# Designing a minibinder against ribosomal protein eL14

A lone phenylalanine stands out among the arginines and other polar residues of this site on eL14, a protein of the large ribosomal subunit. A 76-residue minibinder faces it, mainly with its third and fourth helices. All structures and binding effects here are computed, and none has been measured.

Target sequence: MVIPEIGRVCVKKTGREAGRRCVVVDTIDKNFVLVTGPRNVTGVRRRRCNVDHLEPTELKLPIKRGADDETVAEALTKALGKELPAEKAEKPAAKKPARKRKRKTEGEGEA

Starting binder: GPEDRLREAKEEAKGLPKDAKKIFDRAARTMDRAMGVDPDSEEADRYEEELFRIYDEAPKEAKELVATLISIAQML

In silico complex, binder last:
């Protein structure tokens, strides 16, 4: 089995993130690599992922080992040439606002 | 499937030296706790971090079996 190289864009094969793109940002060992989508771009969180759960694509980003999510987001968006609404059809980030709004409301106290 | 892979891993773990078996058992307990929480929660993140800590510290005899446990957990 070939361990994907740093910068390789992969598709998650299993789990809650299946079908989403992610980018290898570090190689850890023969079992795991560190990936990120990042979450705000592809829905994939930055985490160690079993290499068997990744299907590599032919796209490789010009990033360094350990690149942060902002760097990866910029490189991935540039390489794809567009936002990927079909890949993230439901826009997973839509669920986040409900929690943020509650905290914001508590902080305002407009009386 | 994942159930068969877990059964096979537990069977292989029976052949580990006692110290390695303790490490595998700790990982298995941690995985069981992780399966009992919301996978999107901070608690799930902490269990996953603990699993990888166990994996990083695992002796060679247990390391692949602990990786199998983590792999099964990541399929969910």
């Amino acid at each position: 089995m070939v361990i994907p190289e740093i910068g390789r864009v992969c598709v998650k094969k299993t789990g809650r993130e299946a079908g989403r793109r992610c980018v290898v940002v570090d190689t850890i060992d023969k079992n795991f690599v560190l990936v990120t989508g990042p979450r705000n771009v592809t829905g994939v969180r930055r985490r160690r992922c079993n290499v068997d759960h990744l299907e590599p694509t032919e796209l490789k980003l010009p990033i360094k080992r350990g690149a942060d999510d902002e760097t990866v987001a910029e490189a991935l968006t540039k390489a794809l040439g567009k936002e990927l609404p079909a890949e993230k059809a439901e826009k997973p980030a839509a669920k986040k606002p409900a929690r943020k709004r509650k905290r914001k409301t508590e902080g305002e106290g407009e009386a | 499937g994942p159930e068969d892979r877990l059964r096979e891993a537990k069977e292989e773990a029976k052949g580990l030296p006692k110290d390695a078996k303790k490490i595998f058992d700790r990982a298995a307990r941690t995985m069981d706790r992780a399966m009992g929480v919301d996978p999107d929660s901070e608690e799930a993140d902490r269990y996953e971090e603990e699993l990888f800590r166990i994996y990083d510290e695992a002796p060679k005899e247990a390391k692949e079996l602990v990786a199998t446990l983590i792999s099964i957990a990541q399929m969910l």

At the start, binder residues F52, Y55, A67 and I70 surround that phenylalanine, the target's F32, while acidic side chains pair with the target's K30, R45, R47 and R48. Each variant is made from the best design so far, called the reference, and compared with it. Replacements carry forward only when a variant becomes the new reference.

Variant 1. Y55→H with E64→H is predicted to weaken binding greatly. In the reference, Y55 on helix 3 lies against the target's D29 and F32 and hydrogen-bonds to D29 and N31. E64 on helix 4 forms a salt bridge with target K30 and a hydrogen bond to target N31. Histidine lacks the reach of the first and the negative charge of the second, which may explain why no reliable binding arrangement emerges.

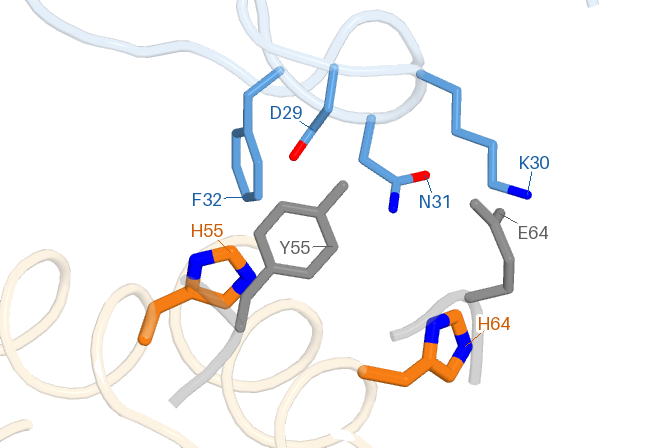
Y55→H and E64→H, with old side chains in gray, new ones in orange, and target residues D29, K30, N31 and F32 in blue. In every panel, a dashed line is a polar contact in that particular model; the text goes by what most predictions agree on, which may be fewer bonds.

Variant 2. The pair F52→Y and L76→D ranks lower. On helix 3, tyrosine keeps the phenylalanine's packing against target F32 and R48 and adds a hydrogen bond to the R48 backbone. At the binder's tail, aspartate gives up leucine's faint contact with target G15 and R16, and binder Q74 loses its bond to the backbone of target N50. An added hydrogen bond does not guarantee a net gain.

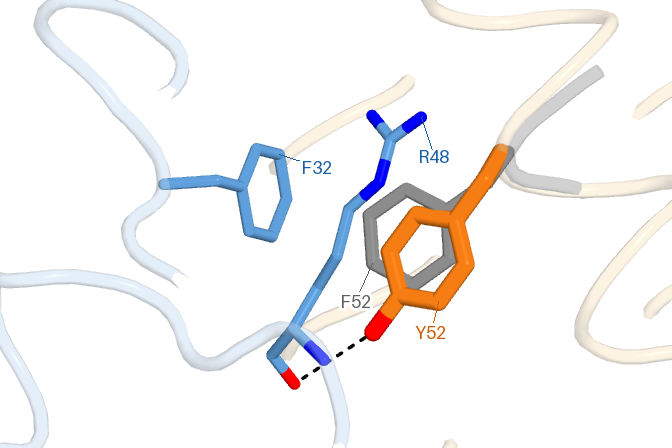
F52→Y beside target F32 and R48.

Variant 3. With E48→D and E64→T, the design comes out behind in the prediction. The shorter acid at position 48, on helix 3, moves its salt bridge from target R47 to R48. Threonine at 64 holds neither K30 nor N31 of the target, so losing those partners is a plausible cost, though the switch of arginines may also matter.

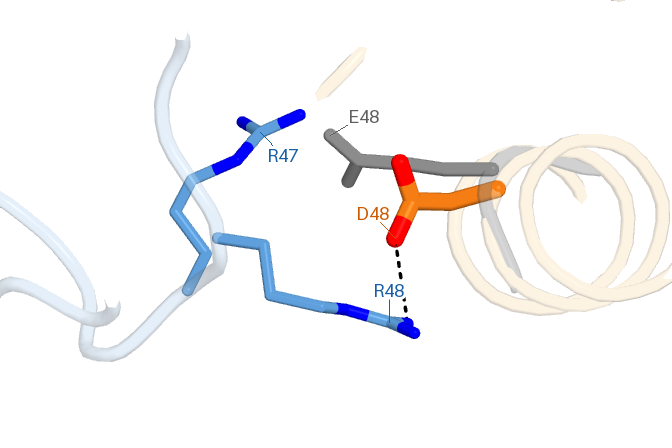
E48→D with the target's R47 and R48.

Variant 4. Replacing two helix 4 neighbors, Q74→V and M75→L, is computed to be unfavorable. Glutamine hydrogen-bonds to the target backbone at R48 and N50, whereas valine has no polar side chain and only grazes target G15 and R16. Position 75 trades a backbone hydrogen bond with target G15 for packing against T14 and G15. The binder also shifts, suggesting that the lost bonds help position it.

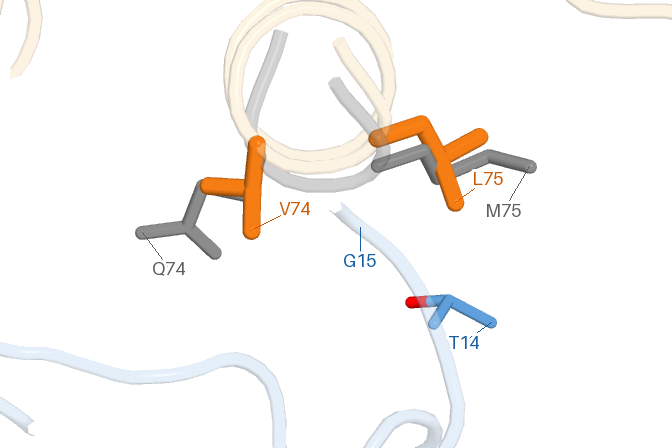
Q74→V and M75→L near target T14 and G15, with the old binder overlaid on the new pose.

Variant 5. A design carrying Y55→F and I70→V is expected to be a weaker binder. Both positions still touch target F32, but without its hydroxyl, residue 55 loses the hydrogen bonds to target D29 and N31, along with its packing on D29. That is the visible loss, although the smaller valine on helix 4 may also fit less snugly.

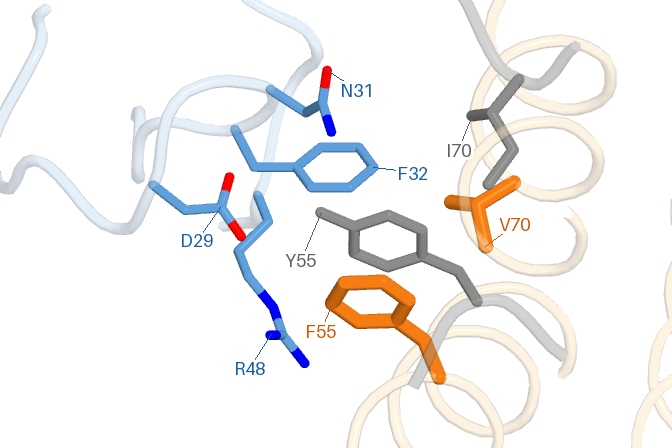
Y55→F and I70→V among target D29, N31, F32 and R48.

Variant 6. Y55→H, now joined by E64→S, ranks lower. The tyrosine and glutamate normally hold the target stretch from D29 to F32, and without them the binder cannot be placed with confidence. The setback is smaller than with histidine at 64, but there are no dependable contacts to say why.

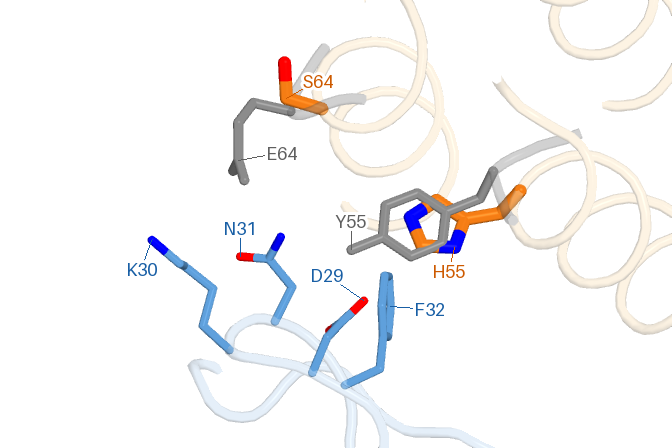
Y55→H and E64→S beside target D29, K30, N31 and F32.

Variant 7. Together, F52→L and S71→R are predicted to weaken binding. They remove the ring that rests on target F32 and R48 and the helix 4 serine that hydrogen-bonds to target H53. The new complex is too uncertain to read, but a long, positive arginine may sit poorly on such a basic surface.

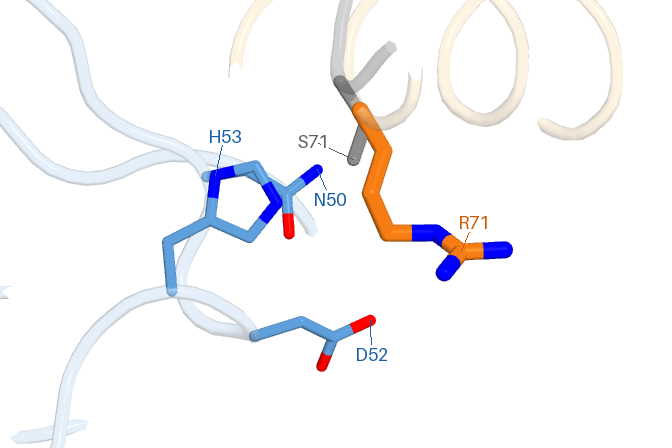
S71→R near target N50, D52 and H53.

Variant 8. E43→R with L76→Q comes out ahead in the prediction. Position 43 on helix 3 has no lasting target contact before or after. At the tail, where leucine only brushes target G15 and R16, Q76 makes a backbone hydrogen bond to R16. This may secure the end of the chain, though neither replacement is tested alone. Both carry forward into the new reference.

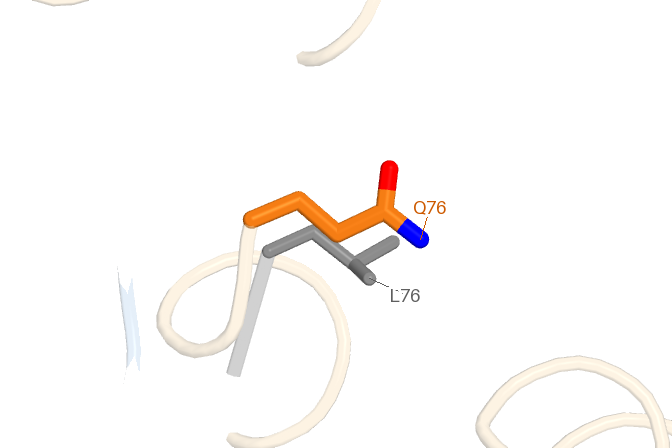
L76→Q, with no target residue near enough to draw.

Variant 9. Combining E48→Q and F52→P is computed to be highly unfavorable. Glutamine lacks the charge behind E48's salt bridge to target R47. Proline removes the ring lying against target F32 and R48, and probably distorts helix 3 as well. No trustworthy placement is found.

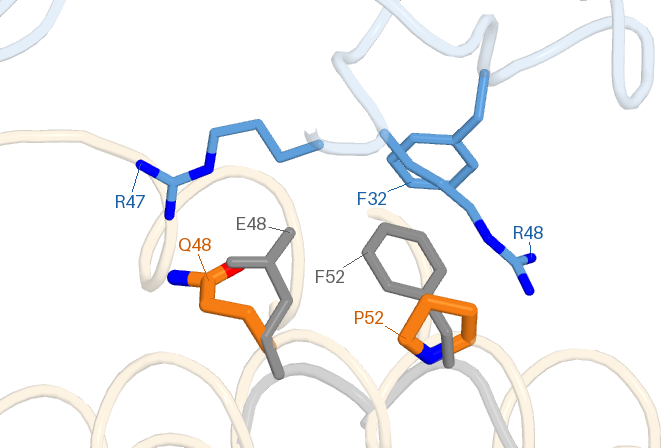
E48→Q and F52→P, overlaid on the earlier design's pose, with target F32, R47 and R48.

Variant 10. The helix 4 replacements A67→N and S71→V rank far lower. Asparagine keeps alanine's contact with target F32, presses on N31 and hydrogen-bonds to N31 and N50. Valine rests on target N50 in place of serine's bond to H53. Elsewhere, binder D40 gains contact with target R16, while binder M75 loses its backbone bond to target G15. Perhaps the larger side chains keep the helix from seating well.

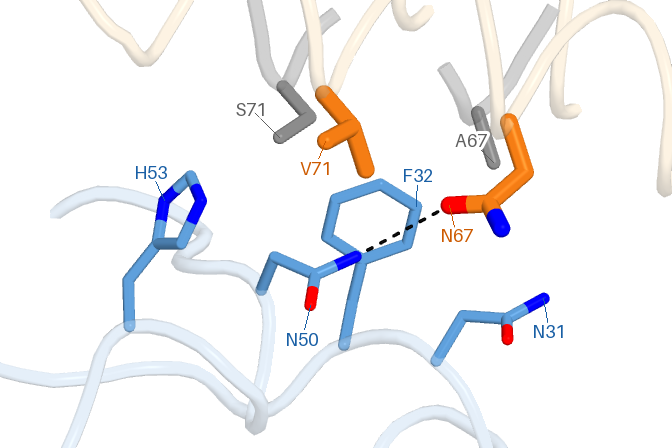
A67→N and S71→V with target N31, F32, N50 and H53.

Variant 11. With F52→L and Y55→Q, a much weaker binder is expected. Both aromatic rings that meet target F32 are gone, as is the hydroxyl that bonds to target D29 and N31. The binder has no convincing position, consistent with these rings forming the center of the interface.

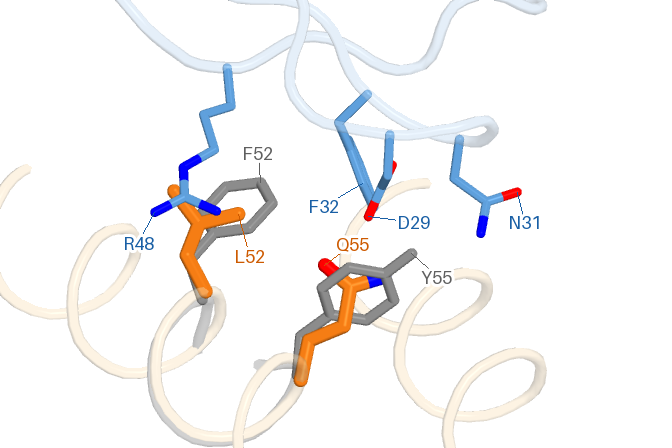
F52→L and Y55→Q, superimposed on the earlier design's pose, with target D29, N31, F32 and R48.

Variant 12. E48→Q plus A67→M falls far behind in the prediction. The charge facing target R47 is again removed, and a long side chain replaces the alanine next to target F32. Crowding is a reasonable guess, but the modelled complex is too uncertain to confirm it.

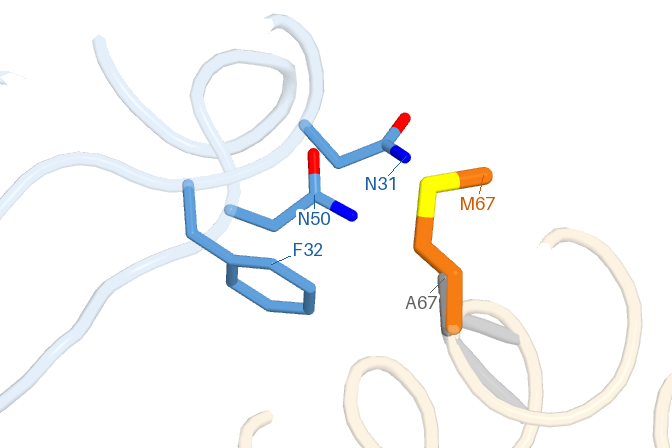
A67→M, laid over the earlier design's pose, near target N31, F32 and N50.

Variant 13. On helix 2, D25→N and M31→F are predicted to strengthen binding greatly. Neither position makes a steady contact with the target in either design, so the contacts do not explain the gain. Better packing within the binder or the removal of a charge might steady its fold, but that is conjecture. This variant becomes the reference, keeping R43 and Q76.

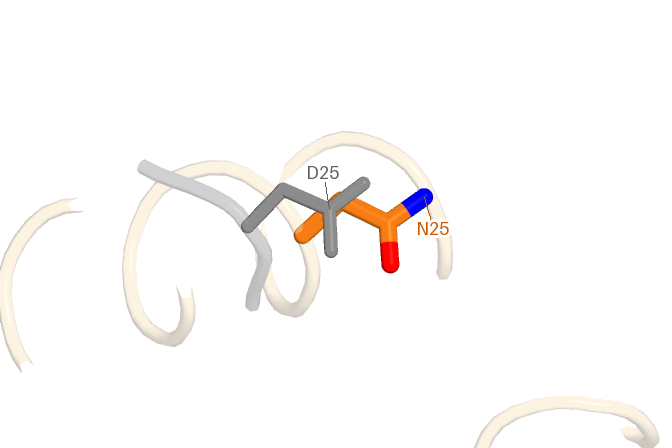
D25→N, with no target residue within drawing range.

Variant 14. F52→Q with E64→Y ranks much lower. Glutamine touches and hydrogen-bonds to target R48 but no longer meets F32. Tyrosine at 64 only skims target N31, giving up the hydrogen bond there and the salt bridge to K30. The new polar contact apparently cannot repay the lost ring packing and charge pairing.

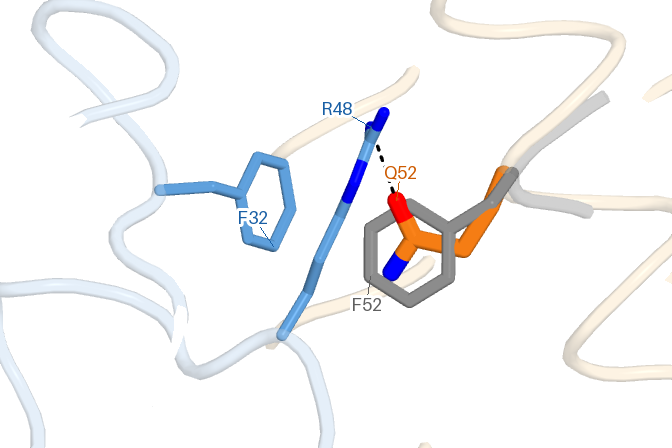
F52→Q next to target F32 and R48.

Variant 15. A large weakening of binding is predicted for F52→W and S71→T. Tryptophan still lies against target F32 and R48, while threonine touches target N50 and bonds to it instead of H53. Target N31 also loses its hydrogen bond from binder Y55 and its packing with binder A67. Extra bulk at one or both positions seems to disturb the neighbors.

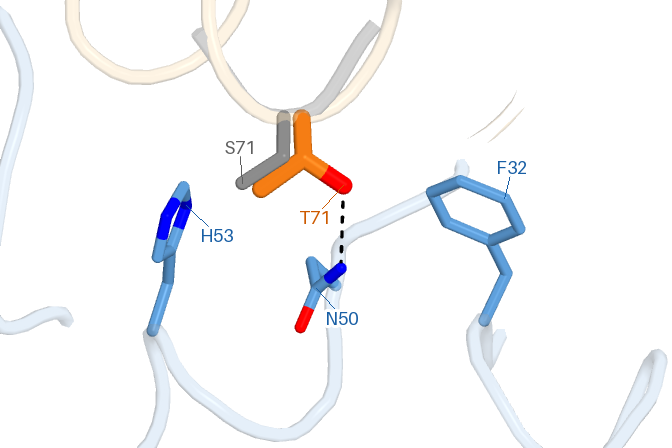
S71→T among target F32, N50 and H53.

Variant 16. E64→K and I70→V come out far behind in the prediction. Lysine loses the links to target K30 and N31 and puts a positive charge where K30 had an acidic partner. Valine still touches target F32. Binder S71 switches from target H53 to N50, and binder M75 settles against H53. The charge reversal is the likelier cause, though valine may contribute.

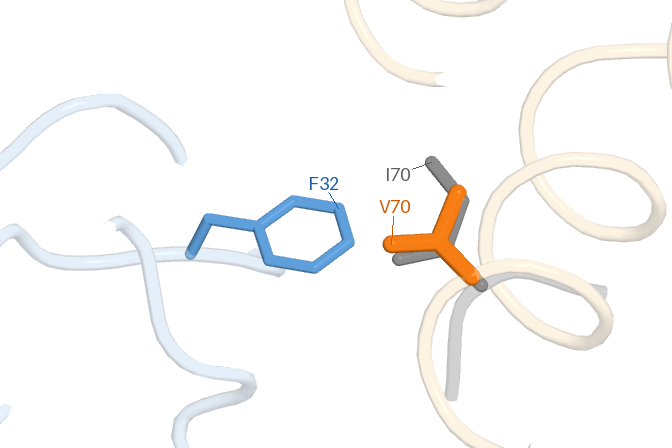
I70→V beside target F32.

Variant 17. D56→E with Q74→N is computed to be very unfavorable. Despite keeping its charge, position 56 on helix 3 loses its salt bridge to target R48, which pairs with binder E49 instead. The shorter amide at 74 reaches the target backbone at R48 but no longer at N50. Binder S71 and M75 rearrange as in variant 16, and A67 leaves target N31. Side-chain length appears to matter even when the chemistry is conserved.

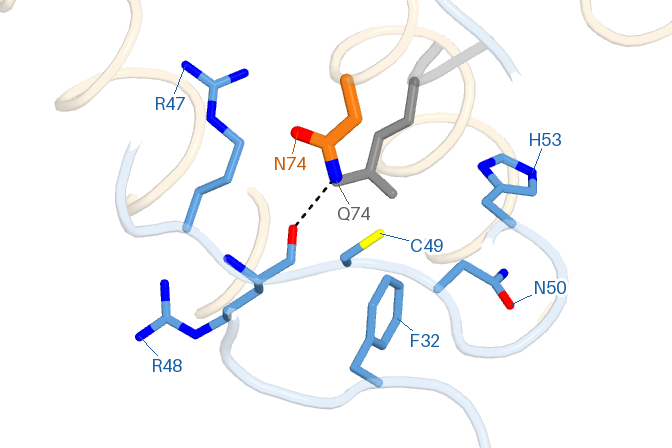
Q74→N with target F32, R47, R48, C49, N50 and H53.

Variant 18. The design with F52→D and D56→L is expected to bind far more weakly. A charge replaces the ring beside target F32, and a hydrocarbon replaces the acid paired with target R48. Each looks mismatched to its former partner, and no reliable complex results.

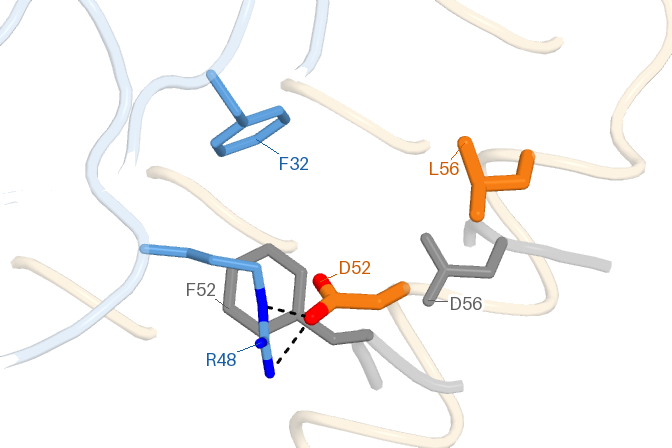
F52→D and D56→L near target F32 and R48.

Variant 19. D40→L with F52→L ranks far lower. In this reference, the binder's loop residue D40 forms a salt bridge with target R16, which leucine can only lean against. L52 still meets target F32 and R48, but binder A67 loses contact with F32. New contacts from binder S71 and M75 to target H53 apparently do not compensate.

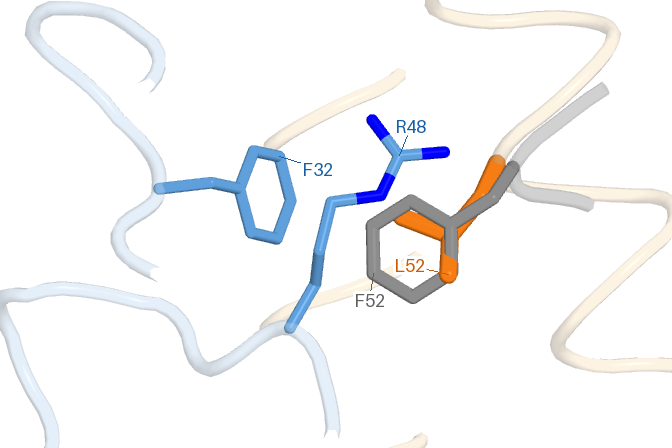
F52→L with target F32 and R48.

The best design overall is variant 13, which carries D25→N, M31→F, E43→R and L76→Q and is predicted to bind far more strongly than the start.

Final binder: GPEDRLREAKEEAKGLPKDAKKIFNRAARTFDRAMGVDPDSERADRYEEELFRIYDEAPKEAKELVATLISIAQMQ

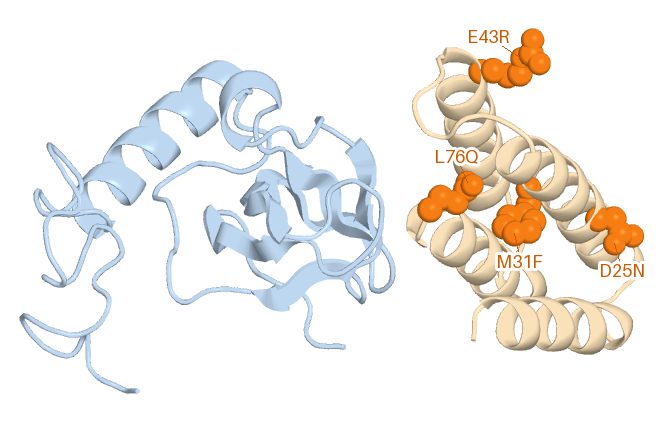
The final complex, with the target in pale blue, the binder in pale orange and side chains that differ from the start as orange spheres.

The predictions favor a binder that encloses target F32 with phenylalanine at 52, tyrosine at 55, a small alanine at 67 and isoleucine at 70, with the tyrosine hydroxyl also serving target D29 and N31. Around this center they favor acids facing the target's positive charges: binder D40, E48, D56 and E64 meet R16, R47, R48 and K30, respectively. Binder D45 pairs with target R45 but is untested. Serine at 71 and glutamine at 74 supply hydrogen bonds at a suitable reach, and the backbone at 75 and 76 holds target G15 and R16.

Because the replacements come in pairs, these individual preferences are inferences. The predictions discourage removing the central rings, neutralizing or reversing the interface acids, and resizing side chains that already fit. The computed gains come from the tail and from positions without target contacts, with the central interface left intact.